# Side-chain replacements in a nanobody against a WYL domain-containing protein

The target is a WYL domain-containing protein from Bacillaceae.

Target sequence: MLGLFIASLEKQIPVEIMYMNNKGVVTDRLIIVKGIDEKFIRAYCLKKRQPRLFIKSNILSAAKPRIRKGVNHA

Starting nanobody, numbered sequentially along the chain: EVQLVESGGGLVQPGGSLRLSCAASGFNFEGVLLSWVRQAPGKGLEWVATIEFSSPWIDYVDSVKGRFTISRDNAKKSLYLQMNSLRAEDTAVYYCAKNSYDDGDDDFDYRGQGTLVTVSS

In silico complex, binder last:
Amino acid sequence: MLGLFIASLEKQIPVEIMYMNNKGVVTDRLIIVKGIDEKFIRAYCLKKRQPRLFIKSNILSAAKPRIRKGVNHA
Amino acid sequence: EVQLVESGGGLVQPGGSLRLSCAASGFNFEGVLLSWVRQAPGKGLEWVATIEFSSPWIDYVDSVKGRFTISRDNAKKSLYLQMNSLRAEDTAVYYCAKNSYDDGDDDFDYRGQGTLVTVSS
């Protein structure tokens, strides 16, 4: 998980995460990592087009983004 | 109870400057991003700039880089936006907004009533 965040920070490439908020709601987010500290991942959320903080312990999973386009050569 | 109160908007000519202020209260500032967002007439909300309250981290939307400066005064719990070289496309209602690690899915759930900036020749 940390390796994906470091790669995102260094290369400014997207990461898909599953994140649980304080209400227990789990959502997926597409982020570019802007900073990593002891407690938080600070990132730009691509879907929301804004910076967000994510508490590390509430990030349930991380993966390379899935390719959503099904059309390679229309 | 979260309160965010914006001020400093007005009418300016292109190339002019304004400084916006935001008084913030009613929340713990640990783990908080404070942002300026704007809504042009008939448009959705656009993120403009963000500062983390407890670190030197700052970011801007590309269209305002080099023209706008976000800053804060932690003792006064205040957020500022210095806007220079204003353009007609900067015309909008400007909101001070709070985001934390644990906001819901709603964009900018906690924002003030806004301050109008009009840039007109």

Every structure here, and every verdict on whether binding grows, fades or holds, comes from computation rather than measurement.

## 1. E52N

The CDR2 replacement E52N is predicted to weaken binding severely. In the starting nanobody, E52 forms a salt bridge with target R42 while lying close to the like charge of target D37. Asparagine would relieve that repulsion, but it is shorter and neutral, so the result suggests that the bridge is worth more than the relief. The candidate has no reliable pose in which to check this, and the starting sequence remains the working design.

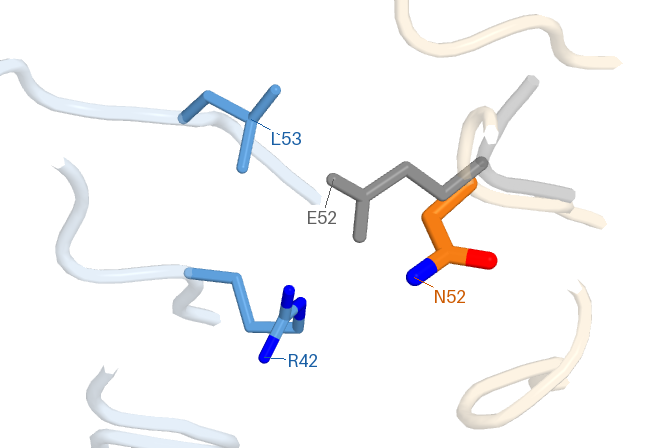
E52N laid onto the earlier design's pose, with the old side chain in gray, the new one in orange and target R42 and L53 in blue. Here and below, any dashes link polar atoms that lie close in one sampled model; the text follows the consensus of the predictions, so the two can differ.

## 2. V32Y/D102S

Predicted affinity falls steeply with V32Y/D102S, and neither replacement is kept. V32 in CDR1 only grazes target L53, whereas D102 in CDR3 rests against target N22 and hydrogen-bonds to it. Tyrosine may be too large for the first site, or serine too short to hold the bond at the second. With the new complex uncertain, the two possibilities cannot be separated.

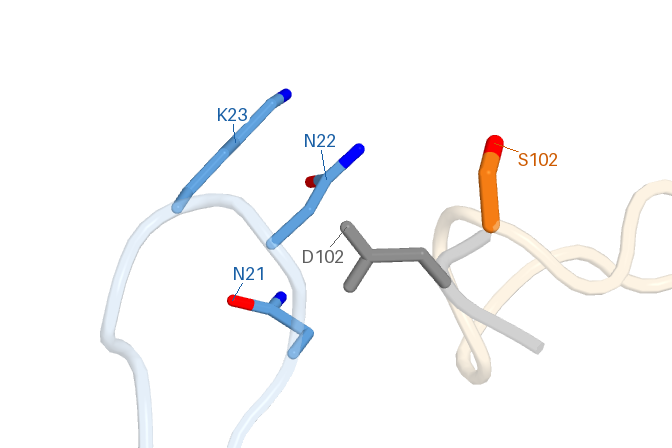
D102S beside target N21, N22 and K23.

## 3. E52M/G104I

E52M/G104I is predicted to weaken binding and is set aside. Methionine, like asparagine, cannot supply the charge that E52 offers target R42. In CDR3, isoleucine puts a branched hydrocarbon where G104 lightly touches three polar target residues, N21, R29 and R52. Either change could be costly, but this candidate cannot be placed securely enough to read its contacts.

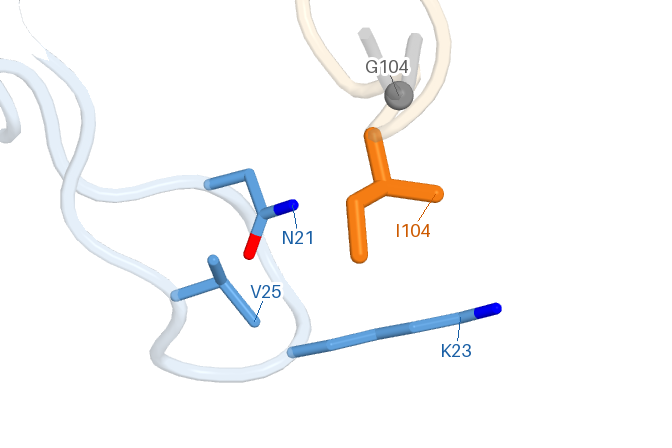
G104I with target N21, K23 and V25.

## 4. G104N

With G104N, predicted affinity rises. Where glycine makes only glancing contacts, the asparagine forms a hydrogen bond to target N21. A modest amide that can both donate and accept hydrogen bonds plausibly suits this polar edge of the site. Elsewhere, the nanobody's E52 gains packing against target L53, so the benefit may not be wholly local. This candidate becomes the working design.

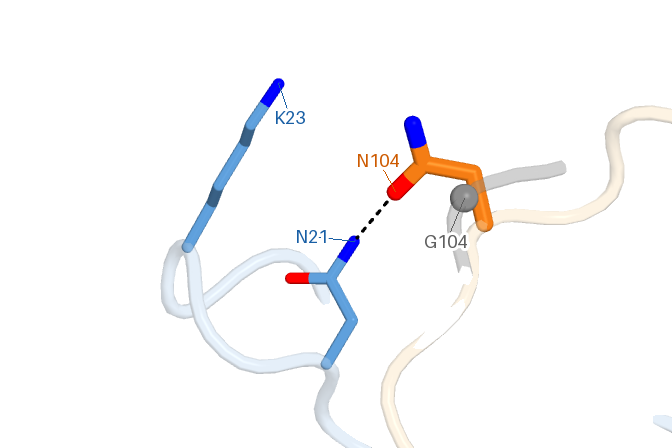
G104N next to target N21 and K23.

## 5. G31T

G31T, in CDR1, lowers predicted affinity. The glycine sits at the fringe of target F40 and L53, and threonine does make fuller contact with F40. However, the neighboring nanobody residue E30 loses its salt bridge to target K39. The loop seems to accommodate a side chain here only at the expense of that charge pair, and the working design keeps G31.

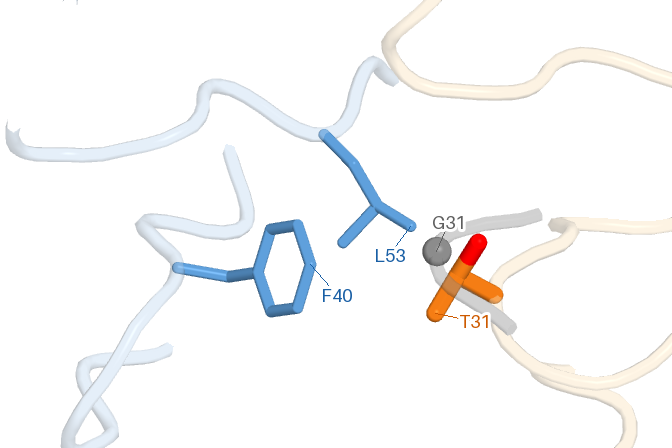
G31T alongside target F40 and L53.

## 6. F29S/Y101V

The pair F29S/Y101V is predicted to strengthen binding. Position 29 in CDR1 has no persistent target contact with either side chain. In CDR3, Y101 lies on the hydrophobic patch formed by target F40, L53 and I55 and makes a backbone hydrogen bond to target Y19. Valine gives up the bond but still reaches all three patch residues, and the nanobody's W57 picks up target A43.

A compact nonpolar side chain may let the surfaces settle together more comfortably, although an indirect effect of S29 cannot be excluded. Both replacements enter the working design.

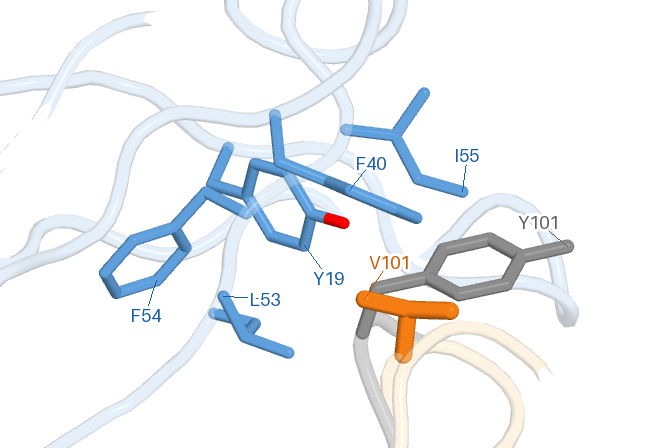
Y101V among target Y19, F40, L53, F54 and I55.

## 7. T50Y/N104Y

A large drop in predicted affinity follows T50Y/N104Y, which is discarded. Y50 in CDR2 meets target P51 just as threonine does. N104 by now only brushes target N21, and Y104 manages no more than light contact with target N21 and K23. The losses appear elsewhere: framework W47 leaves target Q50, and W57 leaves target A43 and P51. A ring at position 50 may be crowding the two tryptophans, though the second tyrosine could contribute.

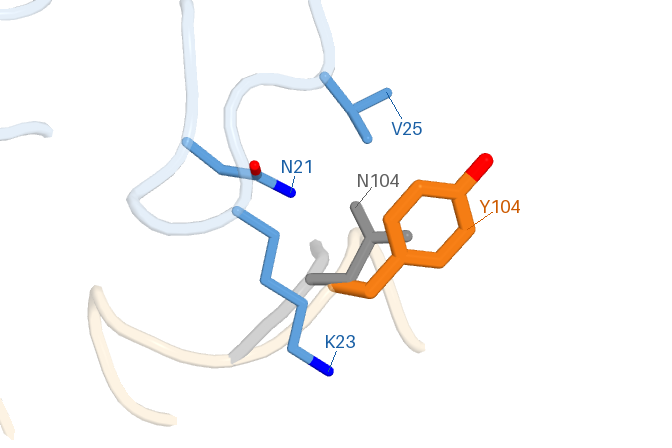
N104Y near target N21, K23 and V25.

## 8. L34M/N99T

Predicted affinity falls with L34M/N99T, so the working design stands. Neither leucine nor methionine at CDR1 position 34 engages the target consistently, and threonine at CDR3 position 99 lies against target R52 as asparagine does. The nanobody's S55 gains a hydrogen bond to target R42, while W57 loses target A43. This small exchange does not clearly explain the decline.

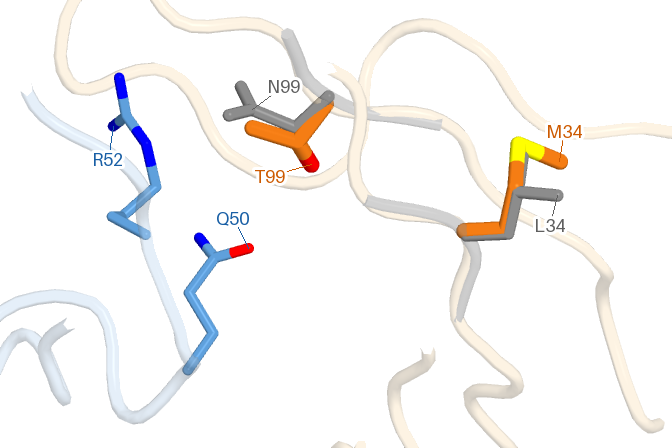
N99T and L34M with target Q50 and R52.

## 9. T50F/D105E

T50F/D105E is predicted to weaken binding greatly and is not retained. F50 keeps the threonine's contact with target P51 without finding a new partner. In CDR3, D105 lies against target R29 and forms salt bridges with both R29 and R52. The longer glutamate instead contacts target K48 and makes a backbone hydrogen bond to target Q50, so conserving charge does not conserve partners. This is also the second poor result with an aromatic at position 50, although neither ring is tested alone.

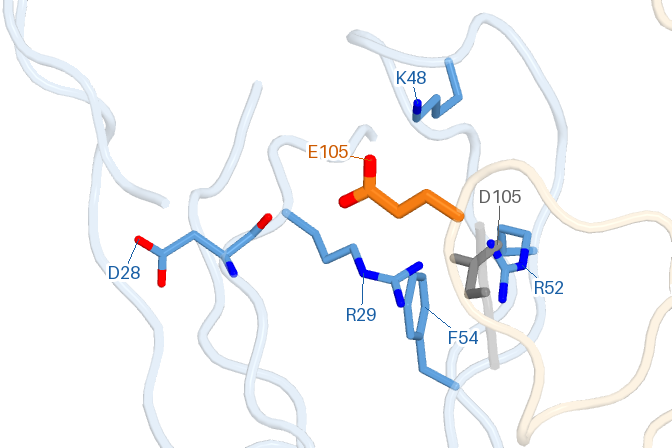
D105E amid target D28, R29, K48, R52 and F54.

## 10. G31P

G31P sends predicted affinity sharply down. Like threonine, proline sits against target F40 more fully than glycine, and again E30 loses its bridge to target K39, this time along with its own packing on F40. Farther away, the nanobody's D102 rearranges its contacts with target N22. Proline restricts the backbone, so the result supports the idea that CDR1 needs glycine's flexibility or small size to position E30. The glycine stays.

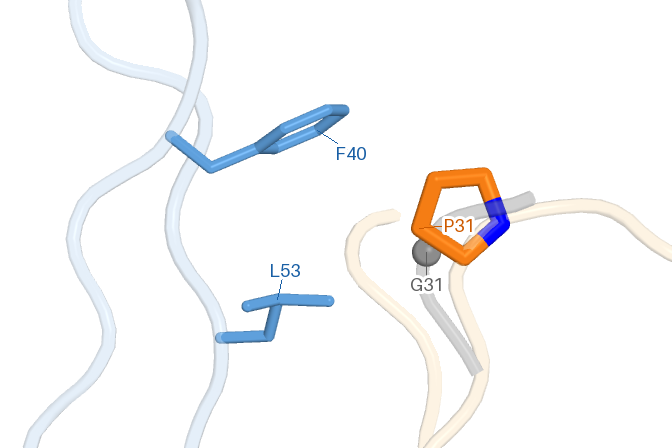
G31P beside target F40 and L53.

## 11. G31I/N99D

Binding is predicted to be much weaker with G31I/N99D, and the pair is dropped. Locally, both changes look attractive: isoleucine rests on target F40, and aspartate turns simple packing against target R52 into a salt bridge. But the nanobody shifts on the target, with E30 losing target K39 and F40 and E52 losing target L53. All three side chains tried at position 31 thus coincide with loss of the same salt bridge, although D99 may share responsibility here.

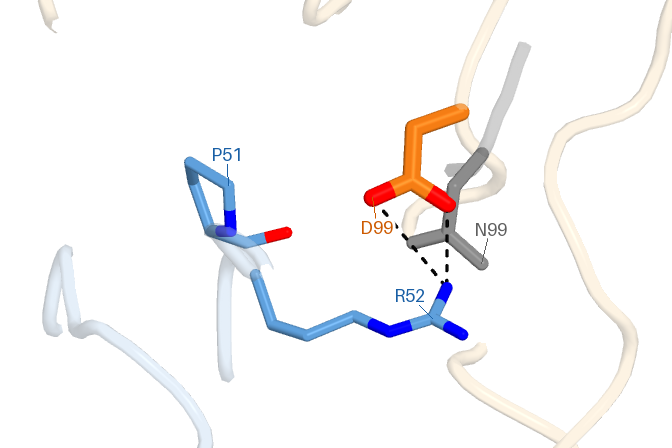
N99D with target P51 and R52.

## 12. D59L/N99R

D59L/N99R leaves predicted affinity essentially unchanged. D59 in CDR2 hardly reaches target P51, whereas leucine makes nonpolar contact with both P51 and Y44. R99 preserves packing against target R52 but brings two positive charges together, and D102 trades its backbone hydrogen bond to target N22 for packing. Better burial at one site may offset repulsion at the other. The working design is left as it is.

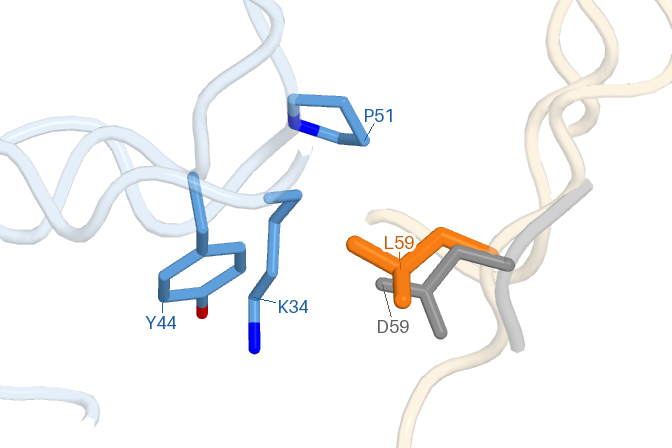
D59L near target K34, Y44 and P51.

## 13. N99W/D102W

Predicted affinity rises with N99W/D102W. N99 contacts only target R52, while W99 extends across R52 and L53. W102 preserves the aspartate's backbone hydrogen bond to target N22 and adds packing against target K39, F40 and I55.

Indole rings suit a surface like this, where hydrophobic residues lie beside the long side chains of arginine and lysine. Broader coverage is the likely benefit, though it cannot be apportioned between the two tryptophans. Both are carried into the working design.

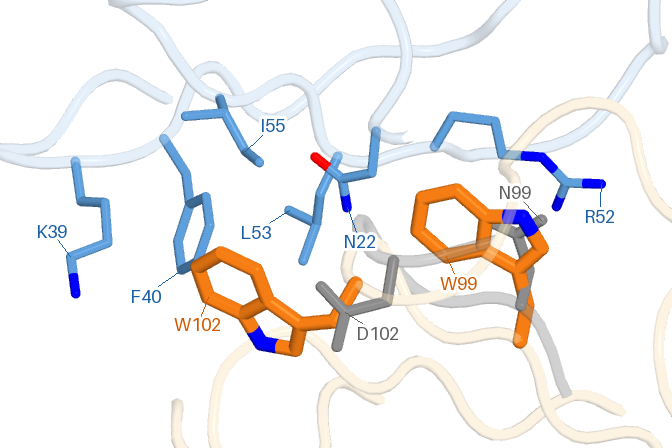
D102W and N99W with target N22, K39, F40, R52, L53 and I55.

## 14. E30D/W99P

E30D/W99P is predicted to weaken binding markedly. The shorter D30 still forms a salt bridge with target K39 but lacks the glutamate's packing on K39 and F40. Proline only skims target Q50 and R52, where tryptophan covers R52 and L53. In addition, W57 loses target L53 and V101 loses target F40. Packing thins across the hydrophobic patch, which probably accounts for the result, and neither change is adopted.

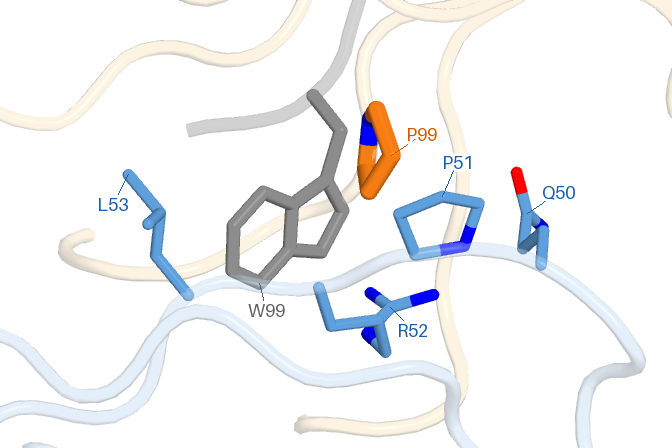
W99P alongside target Q50, P51, R52 and L53.

## 15. D105N

With D105N, predicted affinity holds steady. The aspartate's salt bridge to target R29 disappears, and asparagine makes only a faint contact with target K23. The bridge therefore seems to contribute little in this design, perhaps because an exposed charge pair gains little over being solvated. The working design retains D105.

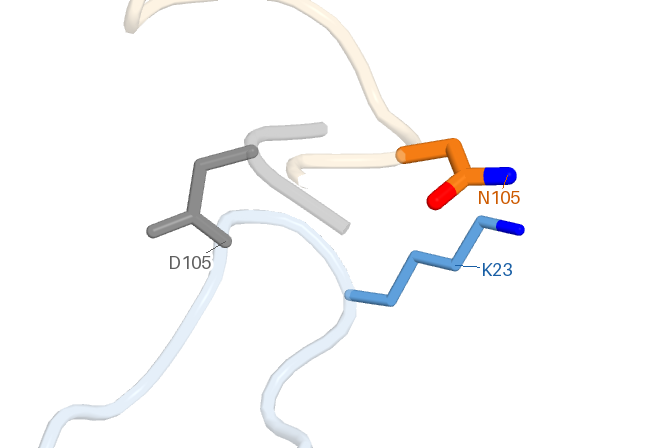
D105N near target K23, with the old binder laid onto the new pose.

## 16. L33F

L33F, in CDR1, is predicted to weaken binding. Phenylalanine contacts the same stretch of target strand as leucine, P51, R52 and L53. Around it, however, T50 loses target P51, and both E52 and W57 lose target L53. The larger, stiffer ring appears to hold these CDR2 residues off the surface without adding a partner of its own, and leucine is kept.

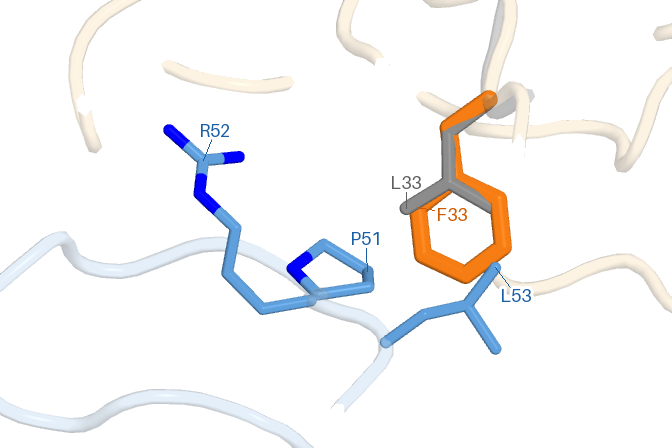
L33F against target P51, R52 and L53.

## 17. S55M/D105N

S55M/D105N makes no appreciable difference to predicted binding and is not taken forward. At CDR2 position 55, methionine remains as marginal to target R42 as serine, so its extra length apparently goes unused. N105 again exchanges the bridge to target R29 for a slight touch on target K23, matching its behavior as a single replacement.

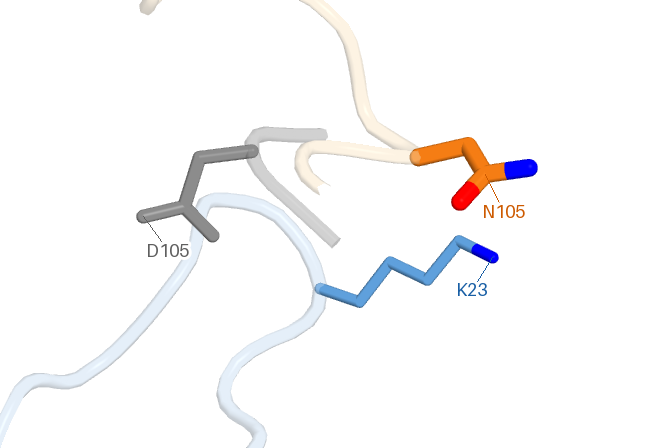
D105N and target K23, with the earlier binder superposed on this candidate's pose.

## 18. D105I/D109T

Predicted affinity stays about level with D105I/D109T. Isoleucine gives up the bridge to target R29 and finds no stable contact. D109, also in CDR3, hydrogen-bonds to target Q50 and forms a salt bridge with target R52, whereas threonine merely grazes R52. That these interactions can go together suggests that the two aspartates matter less than the loop's packing residues. With no gain, the working design is unchanged.

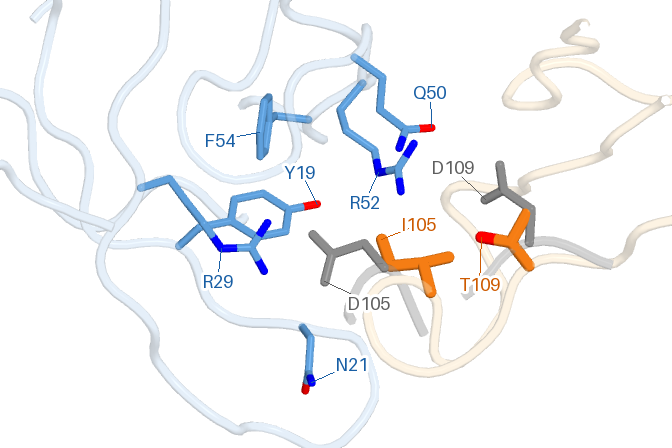
D105I and D109T with target Y19, N21, R29, Q50, R52 and F54.

## 19. W99R/D103T

W99R/D103T reduces predicted affinity and is set aside. Arginine keeps contact with target R52 and adds a hydrogen bond to target Q50, but it loses the tryptophan's contact with target L53 and places a like charge beside R52. In the same loop, T103 makes a backbone hydrogen bond to target N22, which D103 scarcely reaches, and V101 gains target F54. These additions apparently fail to make up for the lost ring and the repulsion, although the two replacements are not separated.

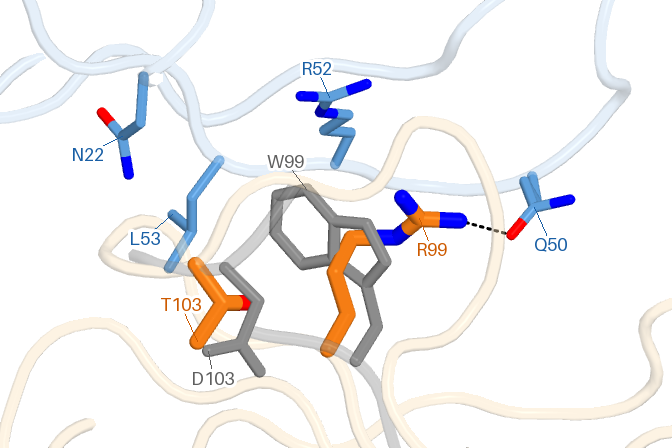
W99R and D103T with target N22, Q50, R52 and L53.

## The final design and what the target favors

The best design overall is candidate 13, which carries F29S/N99W/Y101V/D102W/G104N. It is predicted to bind far more strongly than the starting nanobody, and its interface is modelled with confidence.

Final sequence: EVQLVESGGGLVQPGGSLRLSCAASGFNSEGVLLSWVRQAPGKGLEWVATIEFSSPWIDYVDSVKGRFTISRDNAKKSLYLQMNSLRAEDTAVYYCAKWSVWDNDDDFDYRGQGTLVTVSS

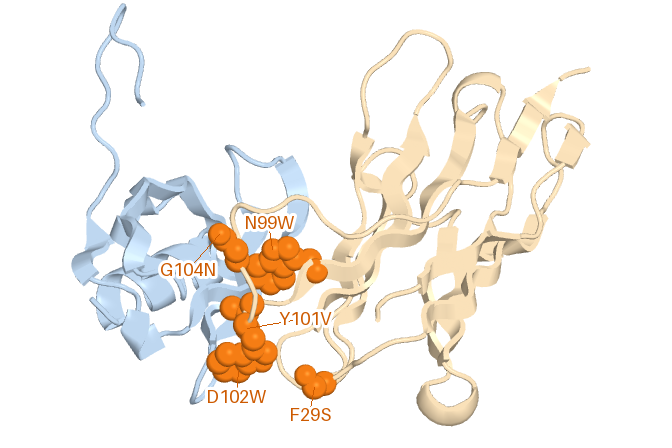
The whole final complex, with the target in pale blue, the nanobody in pale orange and the side chains that differ from the start as orange spheres.

The predictions favor nonpolar coverage of target F40, L53 and I55 and the adjoining K39 and R52. CDR3 supplies it with a compact V101 flanked by W99 and W102, although each arrives as part of a pair. L33, W47, T50 and W57 gather around target P51, where the existing sizes seem to fit: every candidate with an aromatic at position 33 or 50 loses predicted affinity.

Among the polar positions, the predictions favor glutamate at 52 facing target R42, and glutamate at 30 facing target K39 with glycine beside it at 31. Asparagine is preferred at 104, though in the final complex it rests against target K23 and its early hydrogen bond to target N21 is gone. The salt bridges of D105 and D109 appear dispensable.

The changes to avoid are those that neutralize position 52, add a side chain at 31, crowd the residues around target P51 or remove the ring at 99. Against this target, a new contact tends to lower predicted affinity when neighboring residues lose theirs to make room for it.